Q: The target is a bacterial DUF3006 domain-containing protein: MSEHEFEVWVVDSVGDGIAVLVEEGDEELPSLIEMSADLLGSVAIEGAVLVVPLGEIGEPLWDKAKRNLDREQALKAEAERMLDRLQKRDPGGDIAL

The starting nanobody, numbered sequentially along its chain, is: EVQLVESGGGLVKPGGSLRLSCAASGFPDNSGGEAWFRQAPGKEREFVSAITSFGTTYYADSVKGRFTISRDNAKNSLYLQMNSLRAEDTAVYYCARADINIRSFRLSKYPYWGQGTLVTVSS

Computed backbone of the complex, before any changes:
Amino acid sequence: MSEHEFEVWVVDSVGDGIAVLVEEGDEELPSLIEMSADLLGSVAIEGAVLVVPLGEIGEPLWDKAKRNLDREQALKAEAERMLDRLQKRDPGGDIAL
Amino acid sequence: EVQLVESGGGLVKPGGSLRLSCAASGFPDNSGGEAWFRQAPGKEREFVSAITSFGTTYYADSVKGRFTISRDNAKNSLYLQMNSLRAEDTAVYYCARADINIRSFRLSKYPYWGQGTLVTVSS
């Protein structure tokens, strides 16, 4: 297994023709890219998880990026569970009188 | 050919200031992210600061509040203003650049590097 075969990026936002991508990992401040959404084409979709192959010198090949739909669904489900947990701890209907 | 050339290093007493410059040439545009890294003798190269072409900055905790990164796209230049210098800031300082508009702590995200400029902070 080669550690130089791919990187994983999440499309954090797409607006005004700019995609903002955040590298998936456990770092507190992960790597961030701001790029033209046109370079991503059809995968420039907010919430998409992109598997991006690396070239011979370790450069990301954005035109070969592919979505990992299973990972996207897993992240969405995790976020929904976290939100549900927070809402149950603070039911939102309590009035401070 | 693409090239990054650092300048502005030198000997300075603790508490002093230096301003480093990095001149870029041969790049087709100013869209790439840029950064400063440093390497003290016997240590691994470490992150100092990064900036995107939109001006988004980040700093290592050890330099936050003392160092300021900036870029001048008209001059194809990157700068690092270093204030309140300490002995532990002694290192060779490298500018780095990517083809993409990236901000990262990681050396591997920056394919282009200068040769470095030495900063010595000593009484």

A: Every structure and effect discussed here is a computed prediction, not a measurement.

Q: Is the interaction with the target likely to be reinforced by p.Phe105Pro?

A: Yes, likely reinforced. In CDR3, proline rests against target Leu29 as phenylalanine did, and binder Arg106 gains a salt bridge to target Glu23. The smaller residue may let its neighbour settle closer to that acid. This design becomes the running best.

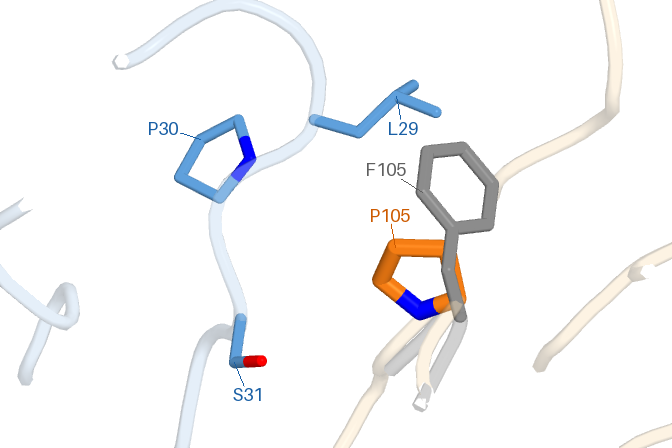
The p.Phe105Pro site near target Leu29, Pro30 and Ser31, with the old side chain gray, the new one orange and target residues blue. The close-ups each come from a single predicted structure, whose polar contacts are dashed; a bond that most other predictions lack is treated as absent in the text.

Q: Does p.Tyr58Ile/p.Arg103Phe weaken or strengthen binding?

A: It greatly weakens predicted binding. In the running best, CDR2's Tyr58 touches target Leu29 and hydrogen-bonds to the backbone of target Glu28, while CDR3's Arg103 lies against target Leu32, their backbones paired. The variant cannot be placed reliably, and neither mutation can be singled out.

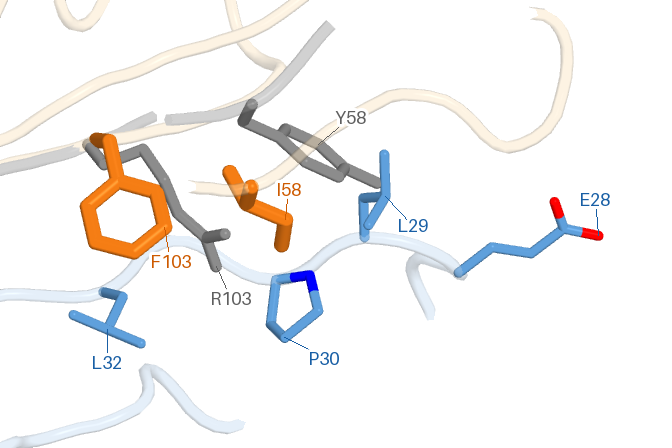
Mutations p.Tyr58Ile/p.Arg103Phe with target Glu28, Leu29, Pro30 and Leu32.

Q: I only have budget for variants that improve binding. Does p.Tyr58Phe/p.Asn101Tyr/p.Arg103Tyr qualify?

A: It doesn't; predicted binding falls steeply, with no dependable binding arrangement. Position 58 loses its hydroxyl, and bulky rings replace two CDR3 residues whose backbones pair with target Glu34 and Leu32. They may disturb that pairing.

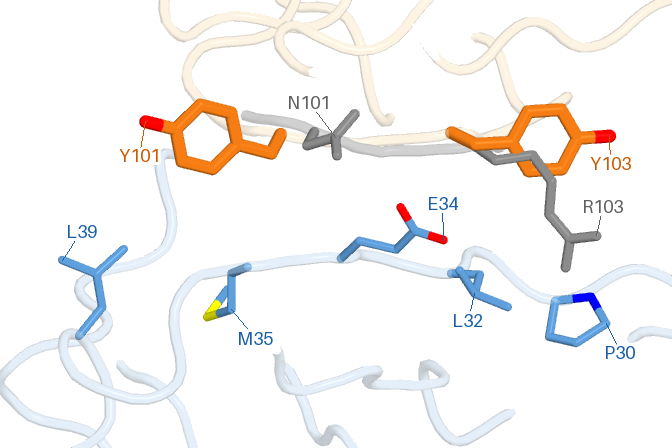
Mutations p.Asn101Tyr/p.Arg103Tyr near target Pro30, Leu32 and Glu34.

Q: Is binding lost with p.Asn101His alone?

A: Yes, predicted binding declines. Histidine keeps asparagine's packing and backbone hydrogen bond with target Glu34, and binder Tyr58 even adds a bond to the backbone of target Pro30. The contacts don't explain the decline.

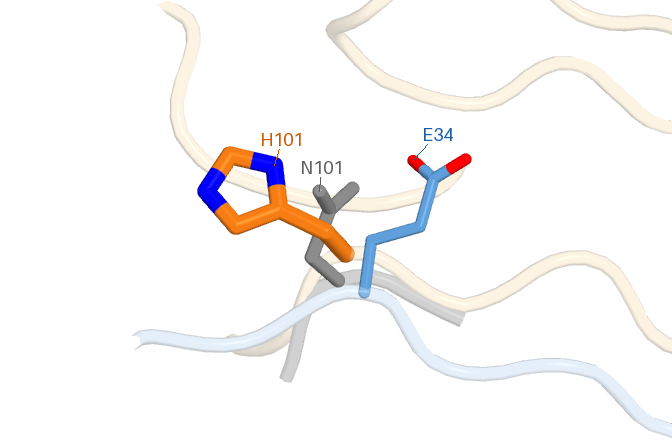
Mutation p.Asn101His beside target Glu34.

Q: Does the p.Thr52Arg/p.Phe54Tyr/p.Asn101His variant weaken or strengthen the association?

A: It weakens it sharply in the prediction. In CDR2, Arg52 replaces threonine's hydrogen bond to target Glu34 with a salt bridge and touches target Leu32, but Tyr54 loses phenylalanine's hold on target Ile18 and Glu34. Binder Ile102 and Arg103 also stop packing against target Ile33 and Leu32. One new charge pair apparently cannot repay so much lost packing.

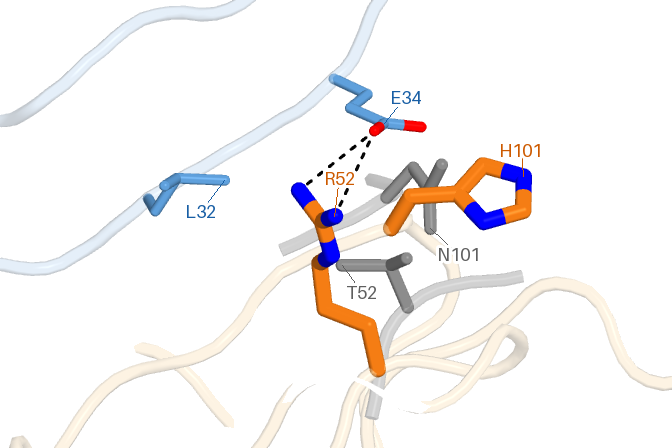
Mutations p.Thr52Arg/p.Asn101His with target Leu32 and Glu34.

Q: What does p.Glu34Met/p.Pro105Ile do to affinity?

A: It raises predicted affinity, giving a new running best. Ile105 meets target Leu29 as proline did. The binder's own residue 34, in CDR1, has no stable target contact before or after. Removing a negative charge may suit this acidic site, or isoleucine may fit the leucine better; the two effects aren't separated.

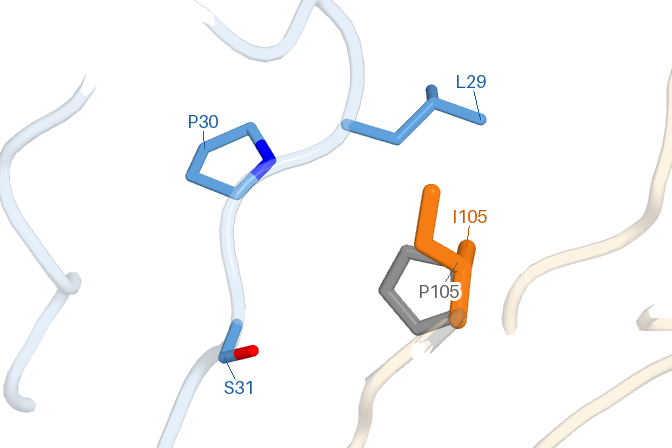
Mutation p.Pro105Ile near target Leu29, Pro30 and Ser31.

Q: Is p.Phe54Leu/p.Ile100Val likely to reinforce the interaction?

A: No, it likely leaves it as is. Leu54 keeps contact with target Glu34 but not Ile18, and CDR3's Val100 still touches target Ile33. Binder Asn101 trades a hydrogen bond to target Glu34's backbone for one to its side chain. Smaller hydrophobic residues seem tolerated, but the running best stays.

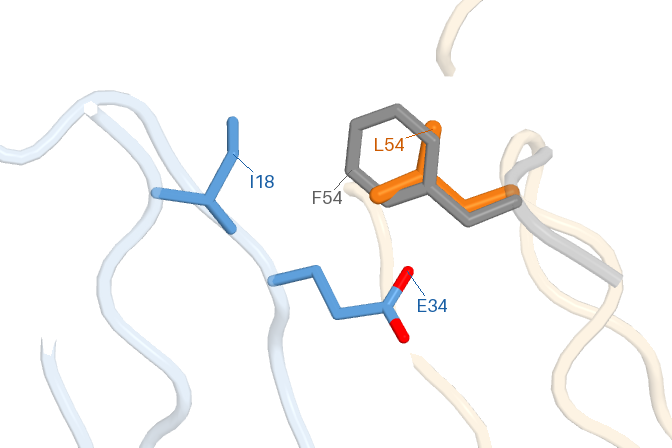
Mutation p.Phe54Leu with target Ile18 and Glu34.

Q: Does p.Phe54Leu/p.Tyr58Leu/p.Arg106Lys weaken or strengthen binding?

A: It strengthens modelled binding, and all three mutations carry forward. Leu54 again touches only target Glu34, and binder Asn101 makes the same trade. Leu58 takes over tyrosine's contact with target Leu29, a natural hydrophobic match, while Lys106 preserves arginine's salt bridges to target Glu23 and Glu27. No single mutation can claim the gain.

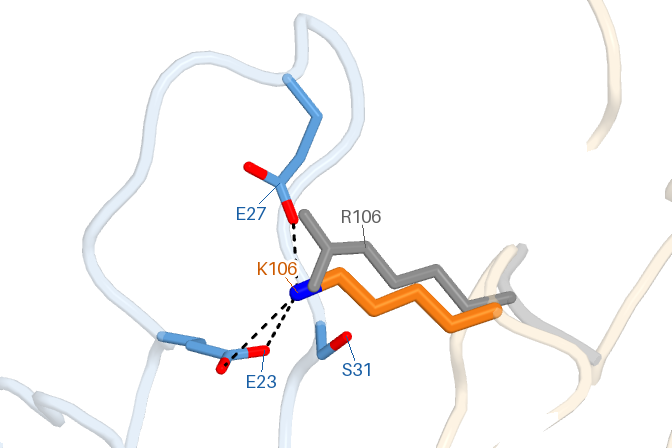
Mutation p.Arg106Lys near target Glu23, Glu27 and Ser31.

Q: Does p.Asn101Met/p.Arg103Glu/p.Lys106Tyr earn a place in my budget?

A: It doesn't; expected binding drops heavily, and no trustworthy complex emerges. Tyrosine cannot replace Lys106's salt bridges, methionine lacks Asn101's hydrogen-bonding amide, and Glu103 brings negative charge toward an acidic surface. Any of these could contribute.

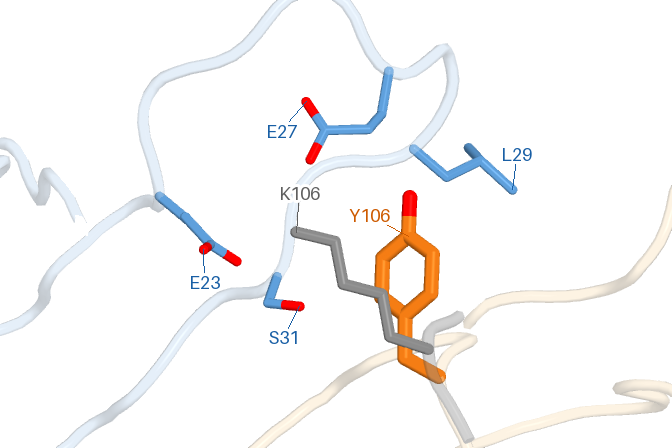
Mutation p.Lys106Tyr with target Glu23, Glu27, Leu29 and Ser31.

Q: Is binding lost with p.Ile100Gln/p.Arg103Leu?

A: No, it's predicted to be preserved, though the running best is unchanged. Gln100 leaves target Ile33 to touch target Pro60 and hydrogen-bond to target Trp62, while binder Leu58 slips off target Leu29. Leu103 retains the packing and backbone bond with target Leu32, suggesting that arginine's charge is dispensable here.

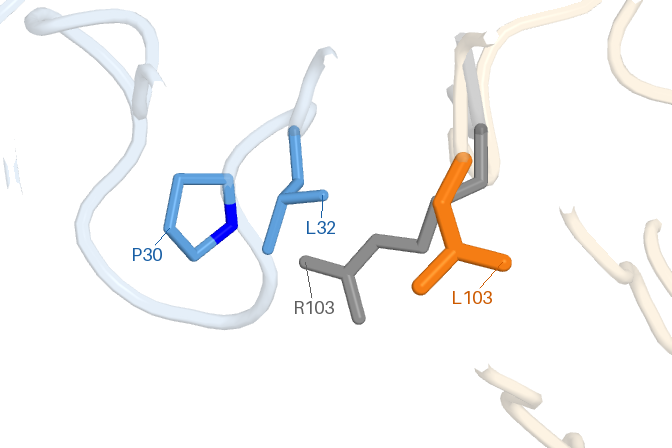
Mutation p.Arg103Leu beside target Pro30 and Leu32.

Q: Does the p.Thr52Ile/p.Thr56Gln variant weaken or strengthen the association?

A: It weakens the computed association. Both CDR2 threonines hydrogen-bond to target Glu34, whereas Ile52 only leans on it and Gln56 just grazes it and target Leu32. That glutamate also loses its contact with binder Leu54 and a hydrogen bond from binder Asn101. Short hydroxyl side chains probably suit its carboxylate better.

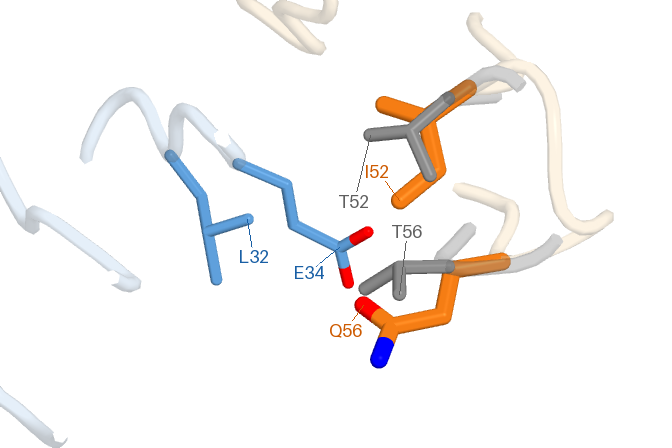
Mutations p.Thr52Ile/p.Thr56Gln with target Leu32 and Glu34.

Q: What happens to affinity with p.Asn101Glu/p.Ile105Leu?

A: Predicted affinity is greatly reduced. Leu105 still meets target Leu29. Glu101 keeps the packing and backbone pairing with target Glu34 but loses asparagine's additional hydrogen bond. Placing two acids together is a plausible cause, although this design doesn't isolate it.

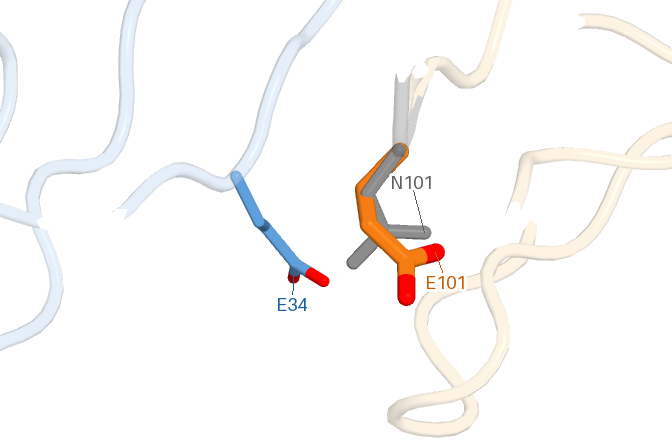
Mutation p.Asn101Glu beside target Glu34.

Q: Is the interaction likely to be reinforced by p.Ile102Val/p.Arg103Pro?

A: No, likely undermined severely, leaving the binder's placement uncertain. In the running best, Ile102 sits against target Ile33 and Arg103 pairs with the backbone of target Leu32. Proline has no backbone NH and fits strands poorly, so it may break that pairing, though the shorter valine could also matter.

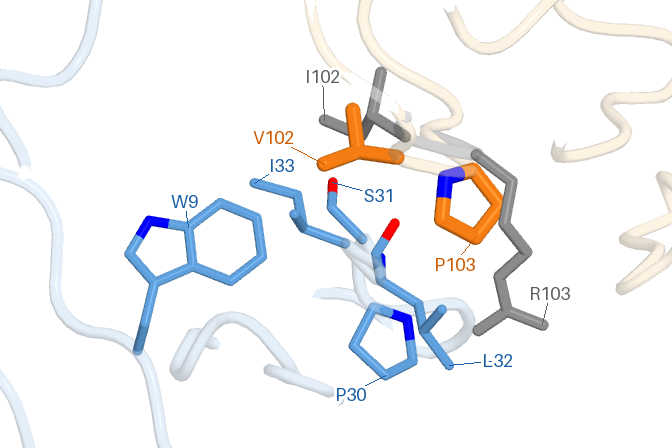
Mutations p.Ile102Val/p.Arg103Pro overlaid on the earlier design's pose, near target Trp9, Leu32 and Ile33.

Q: Does p.Asn101Ile/p.Ser104Glu weaken or strengthen binding?

A: It weakens predicted binding drastically, with no reliable structure to inspect. The mutations remove the amide that bonds to target Glu34 and the small CDR3 serine that touches and hydrogen-bonds to target Ser31. Lost bonds, added bulk and negative charge are all possible causes.

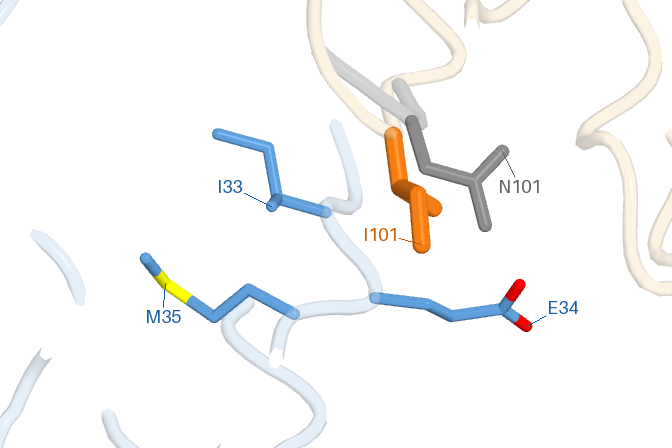
Mutation p.Asn101Ile overlaid on the earlier design's pose, near target Ile33, Glu34 and Met35.

Q: Does p.Leu54Pro qualify as an improvement worth paying for?

A: It doesn't; modelled binding goes down. Leucine rests against target Glu34, while proline hardly reaches it. The lost packing probably matters, and proline may also constrain CDR2 awkwardly.

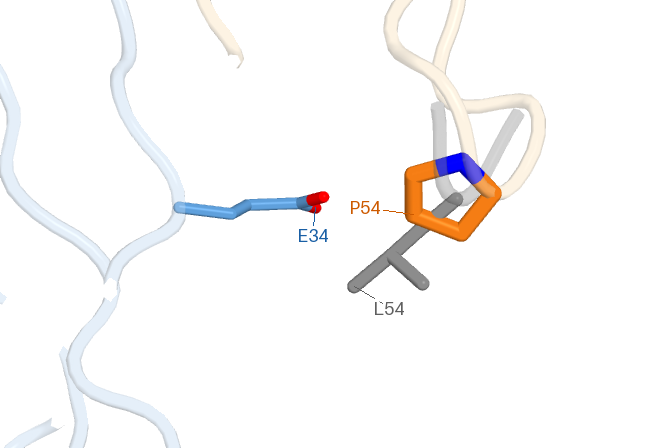
Mutation p.Leu54Pro beside target Glu34.

Q: Is binding lost with p.Leu54Ile/p.Arg103His?

A: Yes, predicted binding declines steeply. Yet Ile54 still touches target Glu34, and His103 keeps the packing and backbone bond with target Leu32. These contacts reveal neither the cause nor which mutation is responsible.

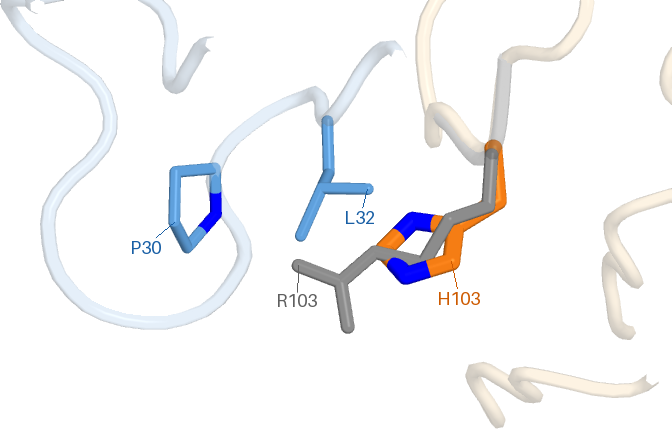
Mutation p.Arg103His with target Pro30 and Leu32.

Q: Does the p.Leu58Ser/p.Asn101Arg variant weaken or strengthen the association?

A: It greatly weakens the modelled association. Ser58 still contacts target Leu29, though serine offers less hydrophobic surface. Arg101 stays paired with the backbone of target Glu34 but loses asparagine's extra hydrogen bond and forms no salt bridge. An opposite charge nearby doesn't guarantee a useful pairing.

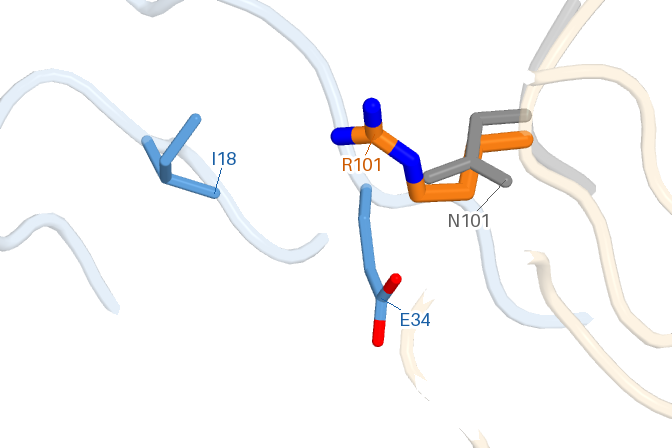
Mutation p.Asn101Arg near target Ile18 and Glu34.

Q: What does p.Asn101Lys alone do to affinity?

A: It reduces expected affinity sharply. Lysine keeps the packing and backbone bond with target Glu34, but the side-chain hydrogen bond disappears and no salt bridge replaces it. With only one mutation present, this suggests that asparagine's compact amide fits better than a long, charged chain.

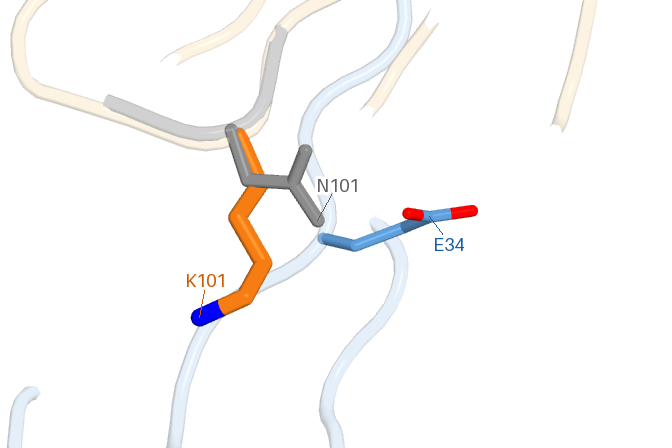
Mutation p.Asn101Lys beside target Glu34.

Q: Is p.Ile105Ser likely to reinforce the interaction?

A: No, it likely leaves it about the same, so the running best keeps isoleucine. Serine touches target Leu29 too, which suggests that this contact doesn't require a large hydrophobic side chain.

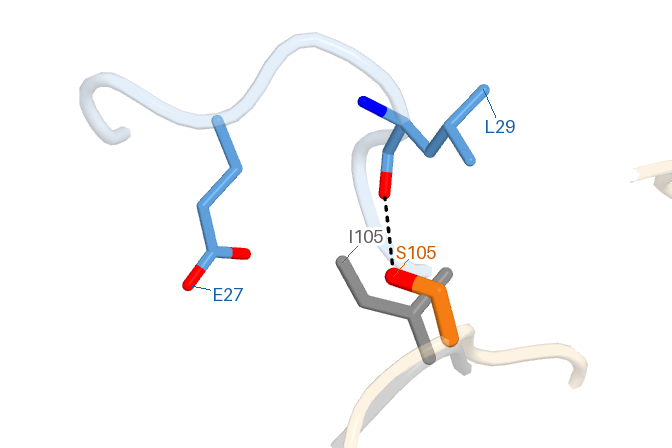
Mutation p.Ile105Ser with target Glu27 and Leu29.

Q: Which design ranks best overall?

A: The one carrying p.Glu34Met/p.Phe54Leu/p.Tyr58Leu/p.Phe105Ile/p.Arg106Lys relative to the start. It is predicted to bind far better, with a confidently modelled interface, although binder framework residue Asp61 lies near the like-charged target Glu28.

Its sequence is: EVQLVESGGGLVKPGGSLRLSCAASGFPDNSGGMAWFRQAPGKEREFVSAITSLGTTLYADSVKGRFTISRDNAKNSLYLQMNSLRAEDTAVYYCARADINIRSIKLSKYPYWGQGTLVTVSS

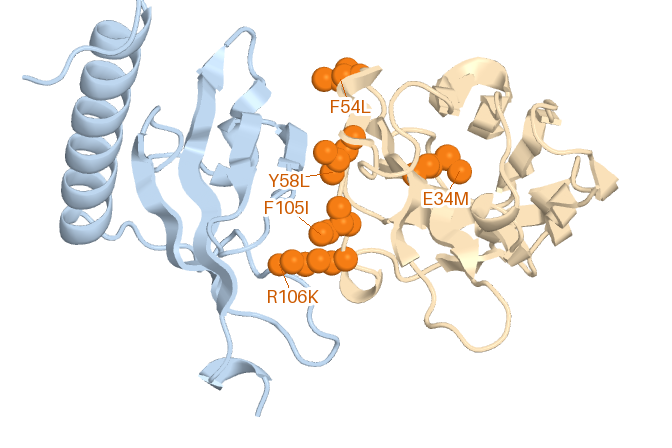
The whole final complex, with the target pale blue, the binder pale orange and side chains that differ from the start as orange spheres.

Q: What does this target want from a binder?

A: The predictions favor a CDR3 that runs along the target's strand, with binder positions 101 and 103 bonding backbone to backbone with target Glu34 and Leu32. Alongside, binder Ile100 and Ile102 cover target Ile33, and binder Ser104 bonds to target Ser31.

Around target Glu34, they favor compact hydrogen-bond donors, namely binder Thr52, Thr56 and especially Asn101, with leucine or phenylalanine at 54 for packing. Positive binder residues answer the other acids: lysine or arginine at 106 for target Glu23 and Glu27, and Lys109, never varied here, for target Glu7 and Glu23. Binder Leu58 and Ile105 meet target Leu29, though 105 also accepts serine. Position 100 appears tolerant too, and leucine can serve at 103.

The predictions argue against replacing binder Asn101, swapping out both threonines at 52 and 56, or putting proline at 54. Aromatic residues or proline at 103, and new acidic residues in CDR3, also look best avoided, though that evidence comes only from designs with several mutations.